# Minibinder design against ribonuclease VapC

The target is ribonuclease VapC from Alphaproteobacteria.

Target sequence: MTRAEPLFLFDSNSCIYLINGTSLTLAARVEACDEGSIVTSAIAYAEVMIGARRQEVVEQASRLFGIIRPLPFDDAAAISYTSLPFRRGSFDRLIAAHAVSLGLTLVTNNECDFADIPGLRVENWTR

Starting binder sequence: MSKKELEELIEEVAEENFSGIRAFILSQMIRKVIAEHLGLKNPANLSKQLGEEGIVEEKELIKKIKKRLRGVPKANKSAFERLEELERIVEN

Structure prediction before any mutation:
């Protein structure tokens, strides 16, 4: 069994787009990726699953997270968070710090929100 | 067909073509076709929107799914064969 090393970390909205099938562009880009190259954060998992229960799409969300594995938010991620330019805490900032700690490219449709983080690669797959 | 049978059809067609994320994406495409055909708003929770009786008049739905599948790059012949088999059963 061959798996690619992770390259991309999806934020909450990117996961939601896949669960709901709302961006053909995102889907096409995901289909082009090697299996295992896309992961997400346990922080994004938590945010998405809260919404999935309210929208009654937990089954589809759980299937996605069996494929795009949520990685644990560990002390390395927390250390990276303390090194970001200061902003009020948000799930988005925690997820970005997680990507920084792993050396992964953050995939988001809100790339402007992360322009202040030097060294973080950010891509928007909805365009 | 019942809503359970509909969910099984969706997963069967998707898994015959692909595995992993590609199967997931194809299943979502199929759910969008079904939602549009039935006038439902959220493809991600079709089972929650249907009664236990599910749907009737599957013939036109199966044709729409086949049409959409033709536009999928690398779609596997076995998915079309599965849909054609189901189409035969529904027409008898």
């Amino acid at each position: 069994m061959t798996r690619a090393e992770p390259l991309f970390l999806f934020d909450s909205n990117s996961c939601i787009y896949l669960i709901n099938g709302t961006s053909l562009t995102l889907a096409a880009r995901v289909e082009a990726c090697d299996e295992g190259s896309i992961v997400t954060s346990a922080i994004a998992y938590a945010e998405v699953m809260i919404g999935a229960r309210r929208q009654e799409v937990v089954e589809q969300a759980s299937r996605l997270f069996g494929i795009i594995r949520p990685l644990p938010f560990d002390d390395a991620a927390a250390i990276s968070y303390t090194s970001l330019p200061f902003r009020r805490g948000s799930f988005d900032r925690l997820i970005a710090a997680h990507a920084v700690s792993l050396g992964l490219t953050l995939v988001t449709n809100n790339e402007c929100d992360f322009a202040d983080i030097p060294g973080l690669r950010v891509e928007n797959w909805t365009r | 067909m019942s809503k359970k049978e509909l969910e099984e059809l969706i997963e069967e067609v998707a898994e015959e073509n692909f595995s992993g994320i590609r199967a997931f994406i194809l299943s979502q495409m199929i759910r969008k076709v079904i939602a549009e055909h039935l006038g439902l708003k959220n493809p991600a929770n079709l089972s929650k929107q249907l009664g236990e009786e599910g749907i009737v008049e599957e013939k036109e739905l199966i044709k729409k799914i086949k049409k959409r599948l033709r536009g999928v790059p690398k779609a596997n012949k076995s998915a079309f064969e599965r849909l054609e088999e189901l189409e035969r059963i529904v027409e008898n």

Nothing here is measured by experiment; all structures and binding outcomes are computational predictions.

## Trial 1: R31K/A44E/K48A

If R31K/A44E/K48A goes ahead, the starting design is predicted to remain by far the better binder. Originally, binder R31 on helix 2 hydrogen bonds to target Q60, while loop residues A44 and K48 rest on target V57 and graze target E56, respectively. The variant cannot be placed reliably on the target, so there are no new contacts to explain the loss. The starting design remains the template, the best design so far and the basis for the next trial.

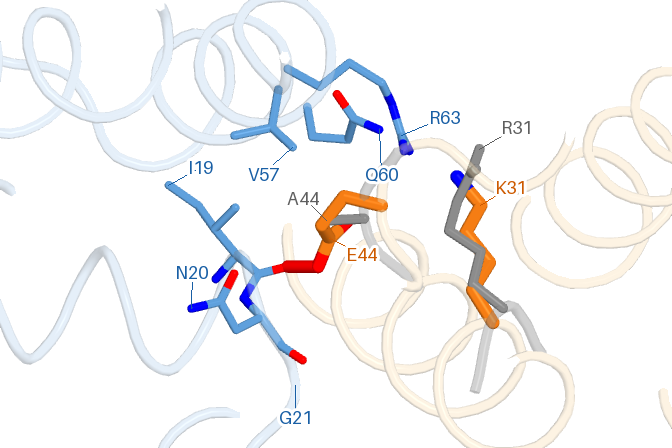
Binder A44E and R31K near target I19, V57, Q60 and R63, with old side chains in gray, new ones in orange and target residues in blue. Dashes in these pictures mark polar contacts in a single prediction; only those that persist from model to model count as bonds in the text.

## Trial 2: N42E/K77Y/L83F

Once N42E/K77Y/L83F is in the sequence, predicted affinity is much higher. On binder helix 4, L83 has no lasting target contact, whereas F83 reaches target L24. Loop position 42 only brushes the target before and after, and position 77 stays out of contact.

Elsewhere, binder F24 and Q28 gain packing on target L18 and I19, respectively, and the binder's A44 backbone bonds to target Q60. Binder R31 and K32 each lose a hydrogen bond. Added hydrophobic packing plausibly outweighs those losses, though no single replacement can take the credit. This variant becomes the template.

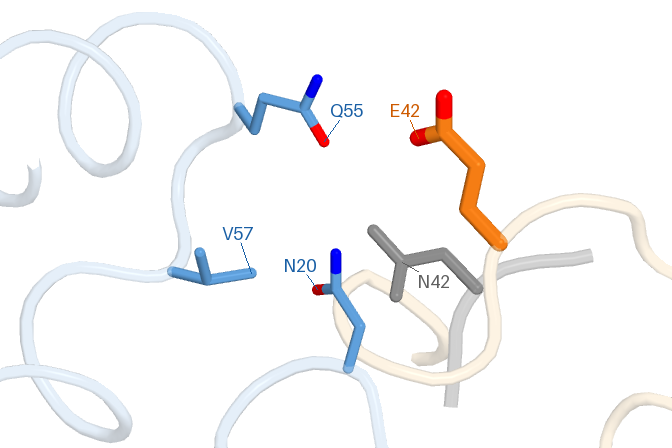
Binder N42E beside target N20, Q55 and V57.

## Trial 3: I25P/V72K

For I25P/V72K, the computed verdict is a large loss. Binder I25 lies against target L18, A27, V30 and E31, while loop residue V72 has no stable partner. The variant yields no dependable bound structure. Proline lacks the backbone NH that a helix needs, so disruption of binder helix 2 is a likely cause, although V72K is not tested separately. The template is kept.

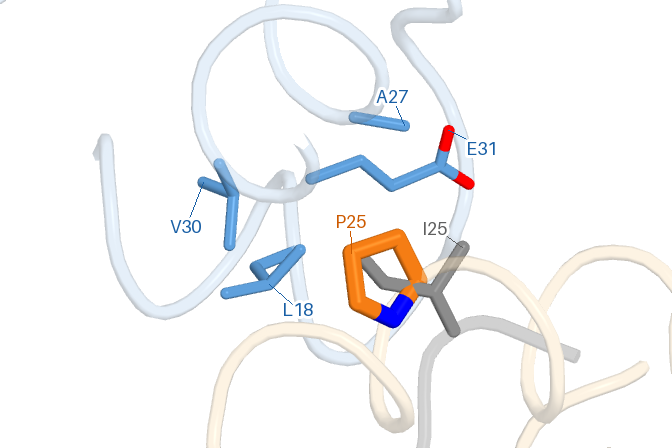
Binder I25P with target L18, A27, V30 and E31.

## Trial 4: F24Y/Q28E/A44K

The F24Y/Q28E/A44K variant is predicted to engage the target far less strongly than the template does. Binder Y24 keeps most of the phenylalanine's packing and bonds to the backbone of target Q60, but loses target L18. Binder Q28 donates a hydrogen bond to the backbone of target I19, which a charged glutamate cannot do, and E28 only skims the surface. In the binder loop, K44 trades contacts with target N20 and Q60 for Q55 and V57. The new bonds apparently fail to compensate, and the template stands.

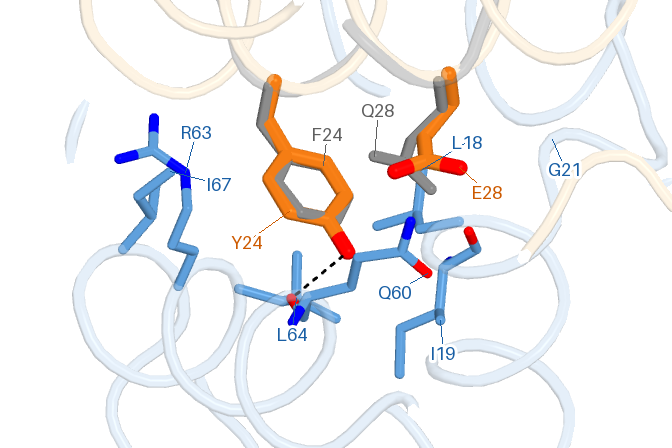
Binder F24Y and Q28E among target L18, I19, Q60, R63, L64 and I67.

## Trial 5: A44Y/N45W

If A44Y/N45W is adopted, the template is expected to be much the better binder. Binder Y44 still rests on target N20 but loses its backbone bond to target Q60. Binder W45 lies on target V57, giving up the asparagine's bond to the backbone of target Q55. Binder F24, Q28 and F83 also lose packing, which suggests that the bulky loop shifts the wider interface. Neither replacement is kept.

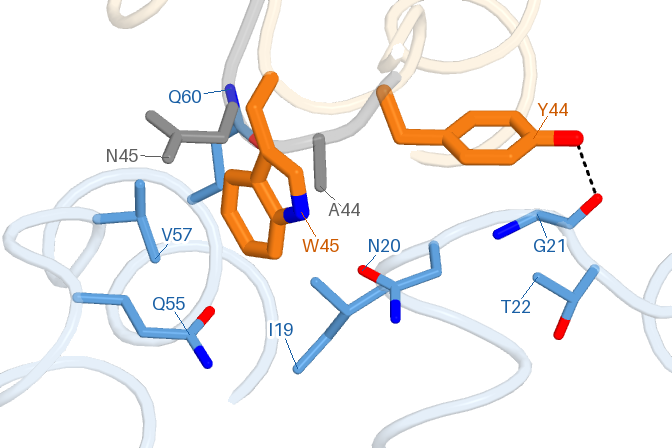
Binder A44Y and N45W near target N20, Q55, V57 and Q60.

## Trial 6: F24Y/Q28E/E57P

Once F24Y/Q28E/E57P is in place, modelled affinity is much lower. Binder Y24 bonds to the backbone of target Q60 but leaves target L18 and I19, and binder E28 again lacks the bond to target I19. Position 57, on binder helix 3, contacts nothing on the target in either form, though proline could strain that helix. Together with trial 4, this implicates the F24Y/Q28E pair without separating its members. The template is unchanged.

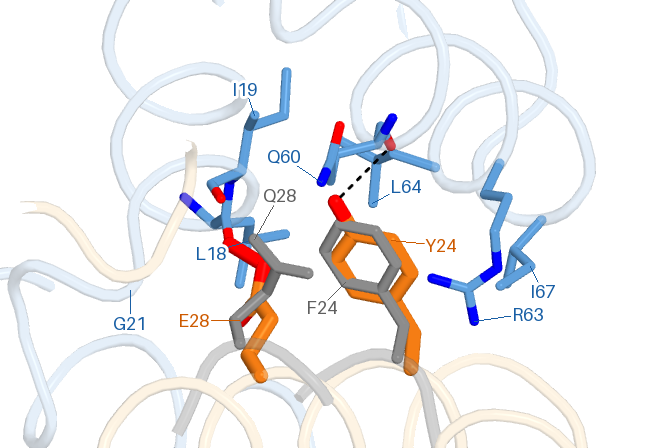
Binder F24Y and Q28E with target L18, I19, G21, Q60, R63, L64 and I67.

## Trial 7: E11W/R22N/F80M

E11W/R22N/F80M receives a predicted verdict of a large loss. On binder helix 1, W11 still leans on target R63 but cannot form the glutamate's salt bridge. Binder R22 pairs with target E31, which the shorter, neutral N22 scarcely reaches. Binder M80 keeps target L24 and adds A28, while binder A79 exchanges target A28 for a backbone bond to target E31. The lost charge pairs may contribute, but the replacements are not isolated. The template stays.

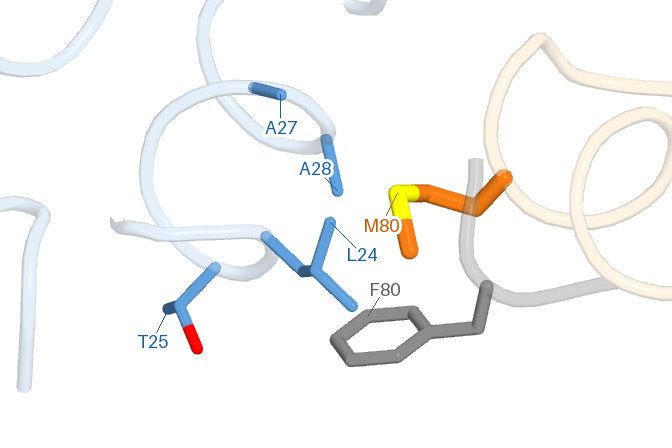
Binder F80M beside target L24, T25, A27 and A28.

## Trial 8: K66R/K74L/N76K

The K66R/K74L/N76K variant is modelled as engaging the target more strongly than the template does. Binder position 66 lies on helix 3, and positions 74 and 76 lie in a loop. None holds a target contact before or after, so the contacts do not explain the gain. All three replacements enter the template.

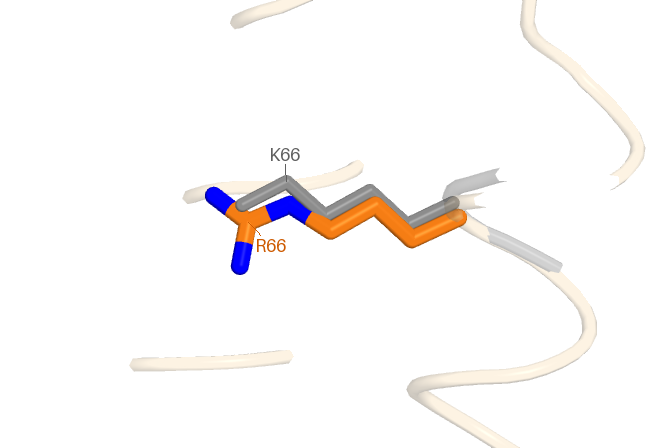
Binder K66R, with no target residue near enough to be drawn.

## Trial 9: F80V/R82D

If F80V/R82D goes ahead, the template is predicted to be the better binder. On binder helix 4, F80 covers target L24, whereas the smaller V80 sits on target A27 and A28. Binder R82 forms a salt bridge with target E31, but D82 shares the glutamate's charge and makes no lasting contact. Either loss could matter, despite new packing of binder I21 on target I68. The variant is set aside.

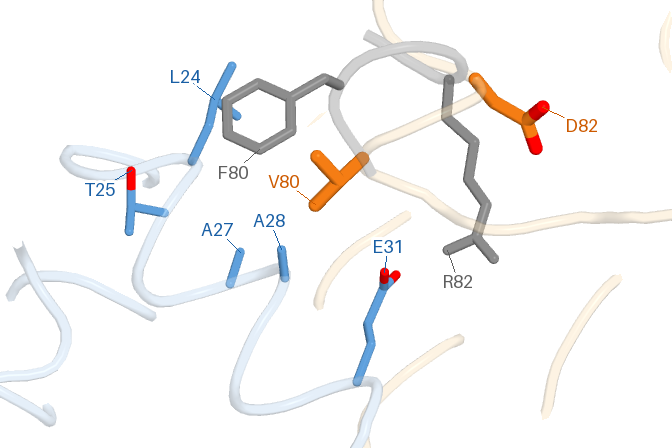
Binder F80V and R82D with target L24, A27, A28 and E31.

## Trial 10: S27M/E58A

Once S27M/E58A is in the sequence, computed affinity is higher. On binder helix 2, S27 has no stable partner, but the longer M27 lies against target R63. Binder E15 gains a salt bridge to that arginine, and the positive charge of binder R31 is no longer close to it. Position 58 on helix 3 stays out of contact. Better surroundings for target R63 are a plausible cause, though E58A may act indirectly. The template takes both replacements.

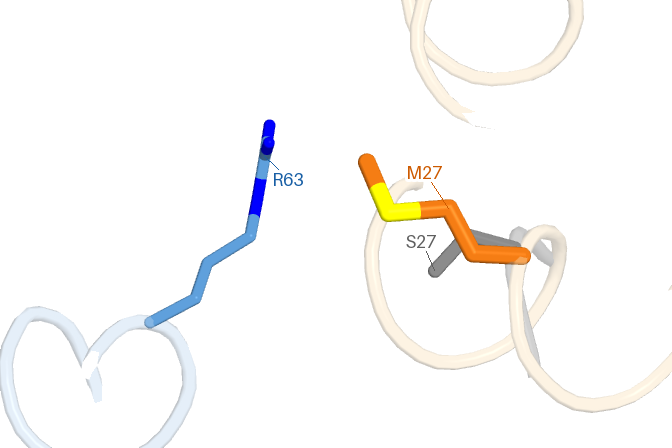
Binder S27M next to target R63.

## Trial 11: R22H/F24W/M29Y

For R22H/F24W/M29Y, the predicted verdict is a large loss. All three sit on binder helix 2. H22 retains packing on target E31, and W24 swaps target Q60 for I67. Where binder M29 only grazes target L24, Y29 packs against target L24, A27 and E31 and hydrogen bonds to E31. These richer contacts do not account for the result, and the template is retained.

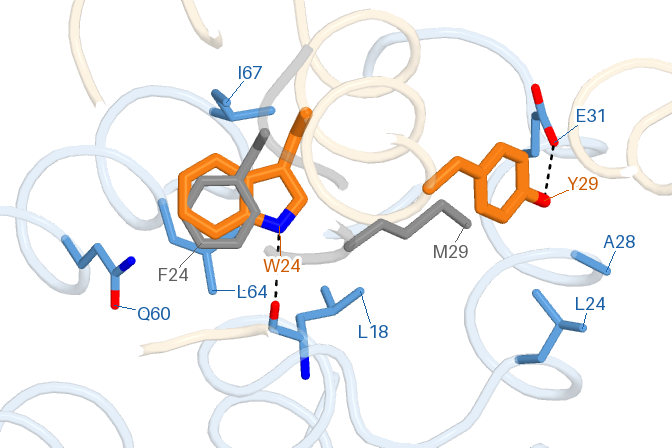
Binder F24W and M29Y among target L18, L24, E31, Q60, L64 and I67.

## Trial 12: E11G/K48N

The E11G/K48N variant is predicted to engage the target about as strongly as the template does. Binder G11 gives up the salt bridge to target R63, and binder N48 replaces packing and a salt bridge at target E56 with a hydrogen bond. Binder F24 adds contact with target I67. Both bridges seem dispensable here, perhaps because binder E15 still pairs with target R63 and target E56 keeps a polar partner. The template stays as it is.

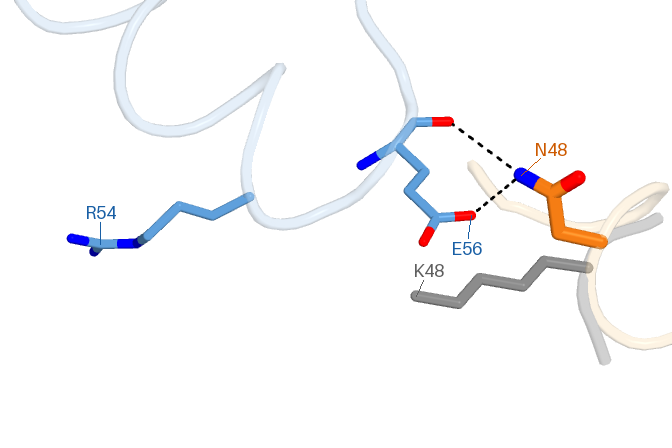
Binder K48N near target R54 and E56.

## Trial 13: M27F/A44F

If M27F/A44F is adopted, the template is expected to bind better than the variant. Binder F27 rests on target Q60 instead of R63. Binder F44 loses the backbone bond to target Q60 and merely brushes target Q55. Binder N45 gains a bond to the backbone of target E56, and binder F80 reaches target T25. The rigid rings may fit less well than flexible methionine and small alanine. Neither is carried forward.

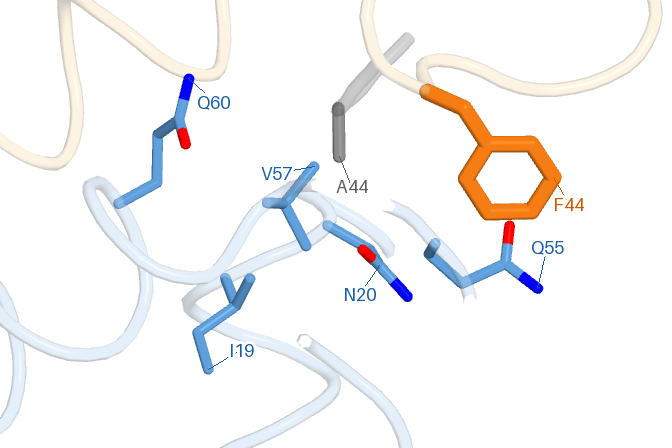
Binder A44F with target N20, Q55, V57 and Q60.

## Trial 14: E7L/R22M/F24H

Once E7L/R22M/F24H is in place, predicted affinity is much lower. Position 7 on binder helix 1 remains marginal, and binder M22 preserves packing on target E31. Binder H24 bonds to the backbone of target L18, but of the phenylalanine's broad packing only target L64 remains. Binder I25 also leaves target V30. A smaller, more polar ring probably covers this largely hydrophobic patch poorly. The template stands.

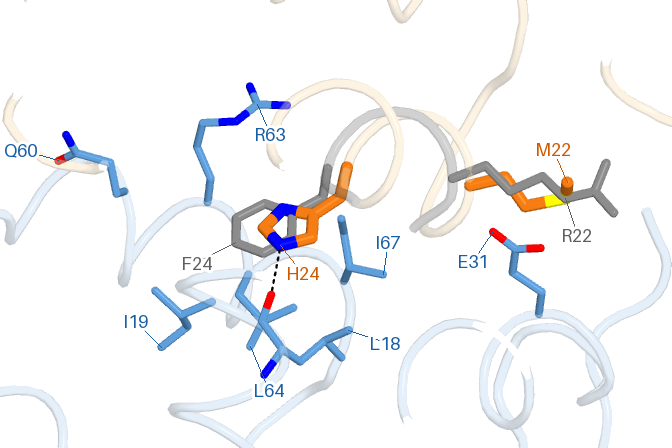
Binder F24H and R22M with target L18, I19, E31, Q60, R63 and L64.

## Trial 15: E11R/I21V/R22N

The computed verdict on E11R/I21V/R22N is a large loss. Binder V21 keeps target V30 and I67, and binder N22 still touches target E31. Binder R11, however, replaces a salt bridge with a like charge beside target R63, and the bridge from binder E15 disappears too. Since glycine at position 11 is tolerated in trial 12, repulsion is a likelier cause than removal of the acid alone, though the other replacements may contribute. The template is kept.

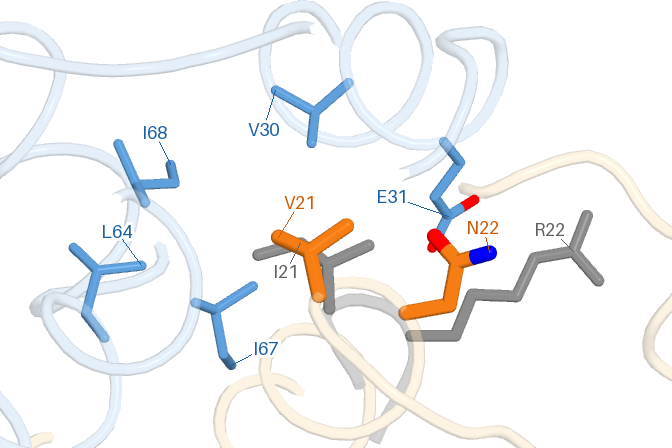
Binder I21V and R22N near target V30, E31, I67 and I68.

## Trial 16: I21L/F24L/A79H

The I21L/F24L/A79H variant is modelled as engaging the target far less strongly than the template does. Binder L21 adds target I68, and H79 on binder helix 4 adds target A27 and a hydrogen bond to target E31. Binder L24 picks up target I67 but loses L18, I19 and Q60, while binder Q28 loses its bond to the backbone of target I19. The looser hold on that patch may outweigh the additions, including new contacts from binder N45. The template is unchanged.

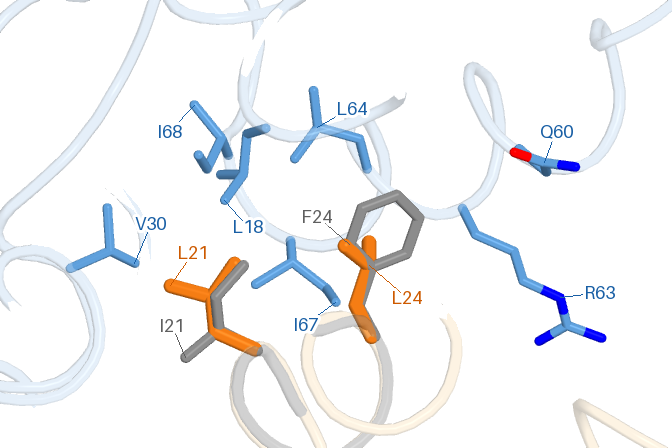
Binder F24L and I21L among target L18, V30, R63, L64, I67 and I68.

## The resulting design

The best design is the template from trial 10, which carries S27M/N42E/E58A/K66R/K74L/N76K/K77Y/L83F. It is predicted to bind far better than the starting design, and its interface is modelled with confidence.

Final binder sequence: MSKKELEELIEEVAEENFSGIRAFILMQMIRKVIAEHLGLKEPANLSKQLGEEGIVEAKELIKKIRKRLRGVPLAKYSAFERFEELERIVEN

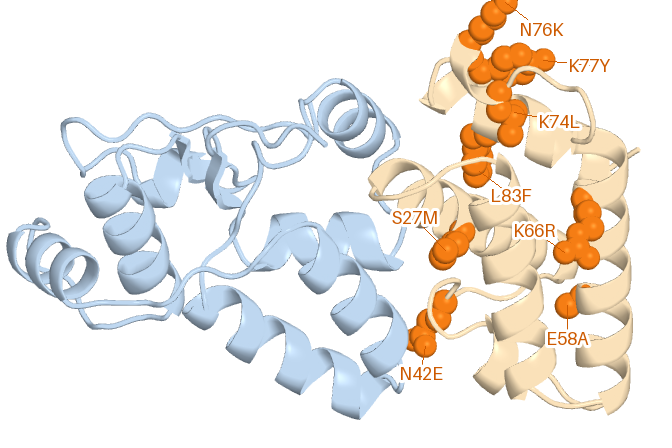
The whole final complex, with the target in pale blue, the binder in pale orange and side chains that differ from the start as orange spheres.

## What this target wants from a binder

The predictions favor a hydrophobic face on binder helix 2, with I21 and I25 around target V30 and F24 spanning target L18, I19, Q60, R63 and L64. Beside these, they favor a hydrogen bond donor, binder Q28, for the backbone of target I19. On helix 4, they favor binder F80 and F83 against target L24.

Around target R63, the preferred design supplies flexible M27 and acidic E11 and E15, although E11 appears dispensable. Facing target E31, it keeps the long, basic R22 and R82. In the binder loop, small A44 is favored, with its backbone bonded to target Q60.

The predictions argue against proline in binder helix 2, a positive charge at position 11, acids at 28 or 82, larger residues at 44, and the alternatives tried for R22 and F24. These preferences are inferred from combined replacements, so individual contributions remain uncertain. Extra contacts alone are a poor guide, especially when they come at the cost of the hold on target L18 and I19.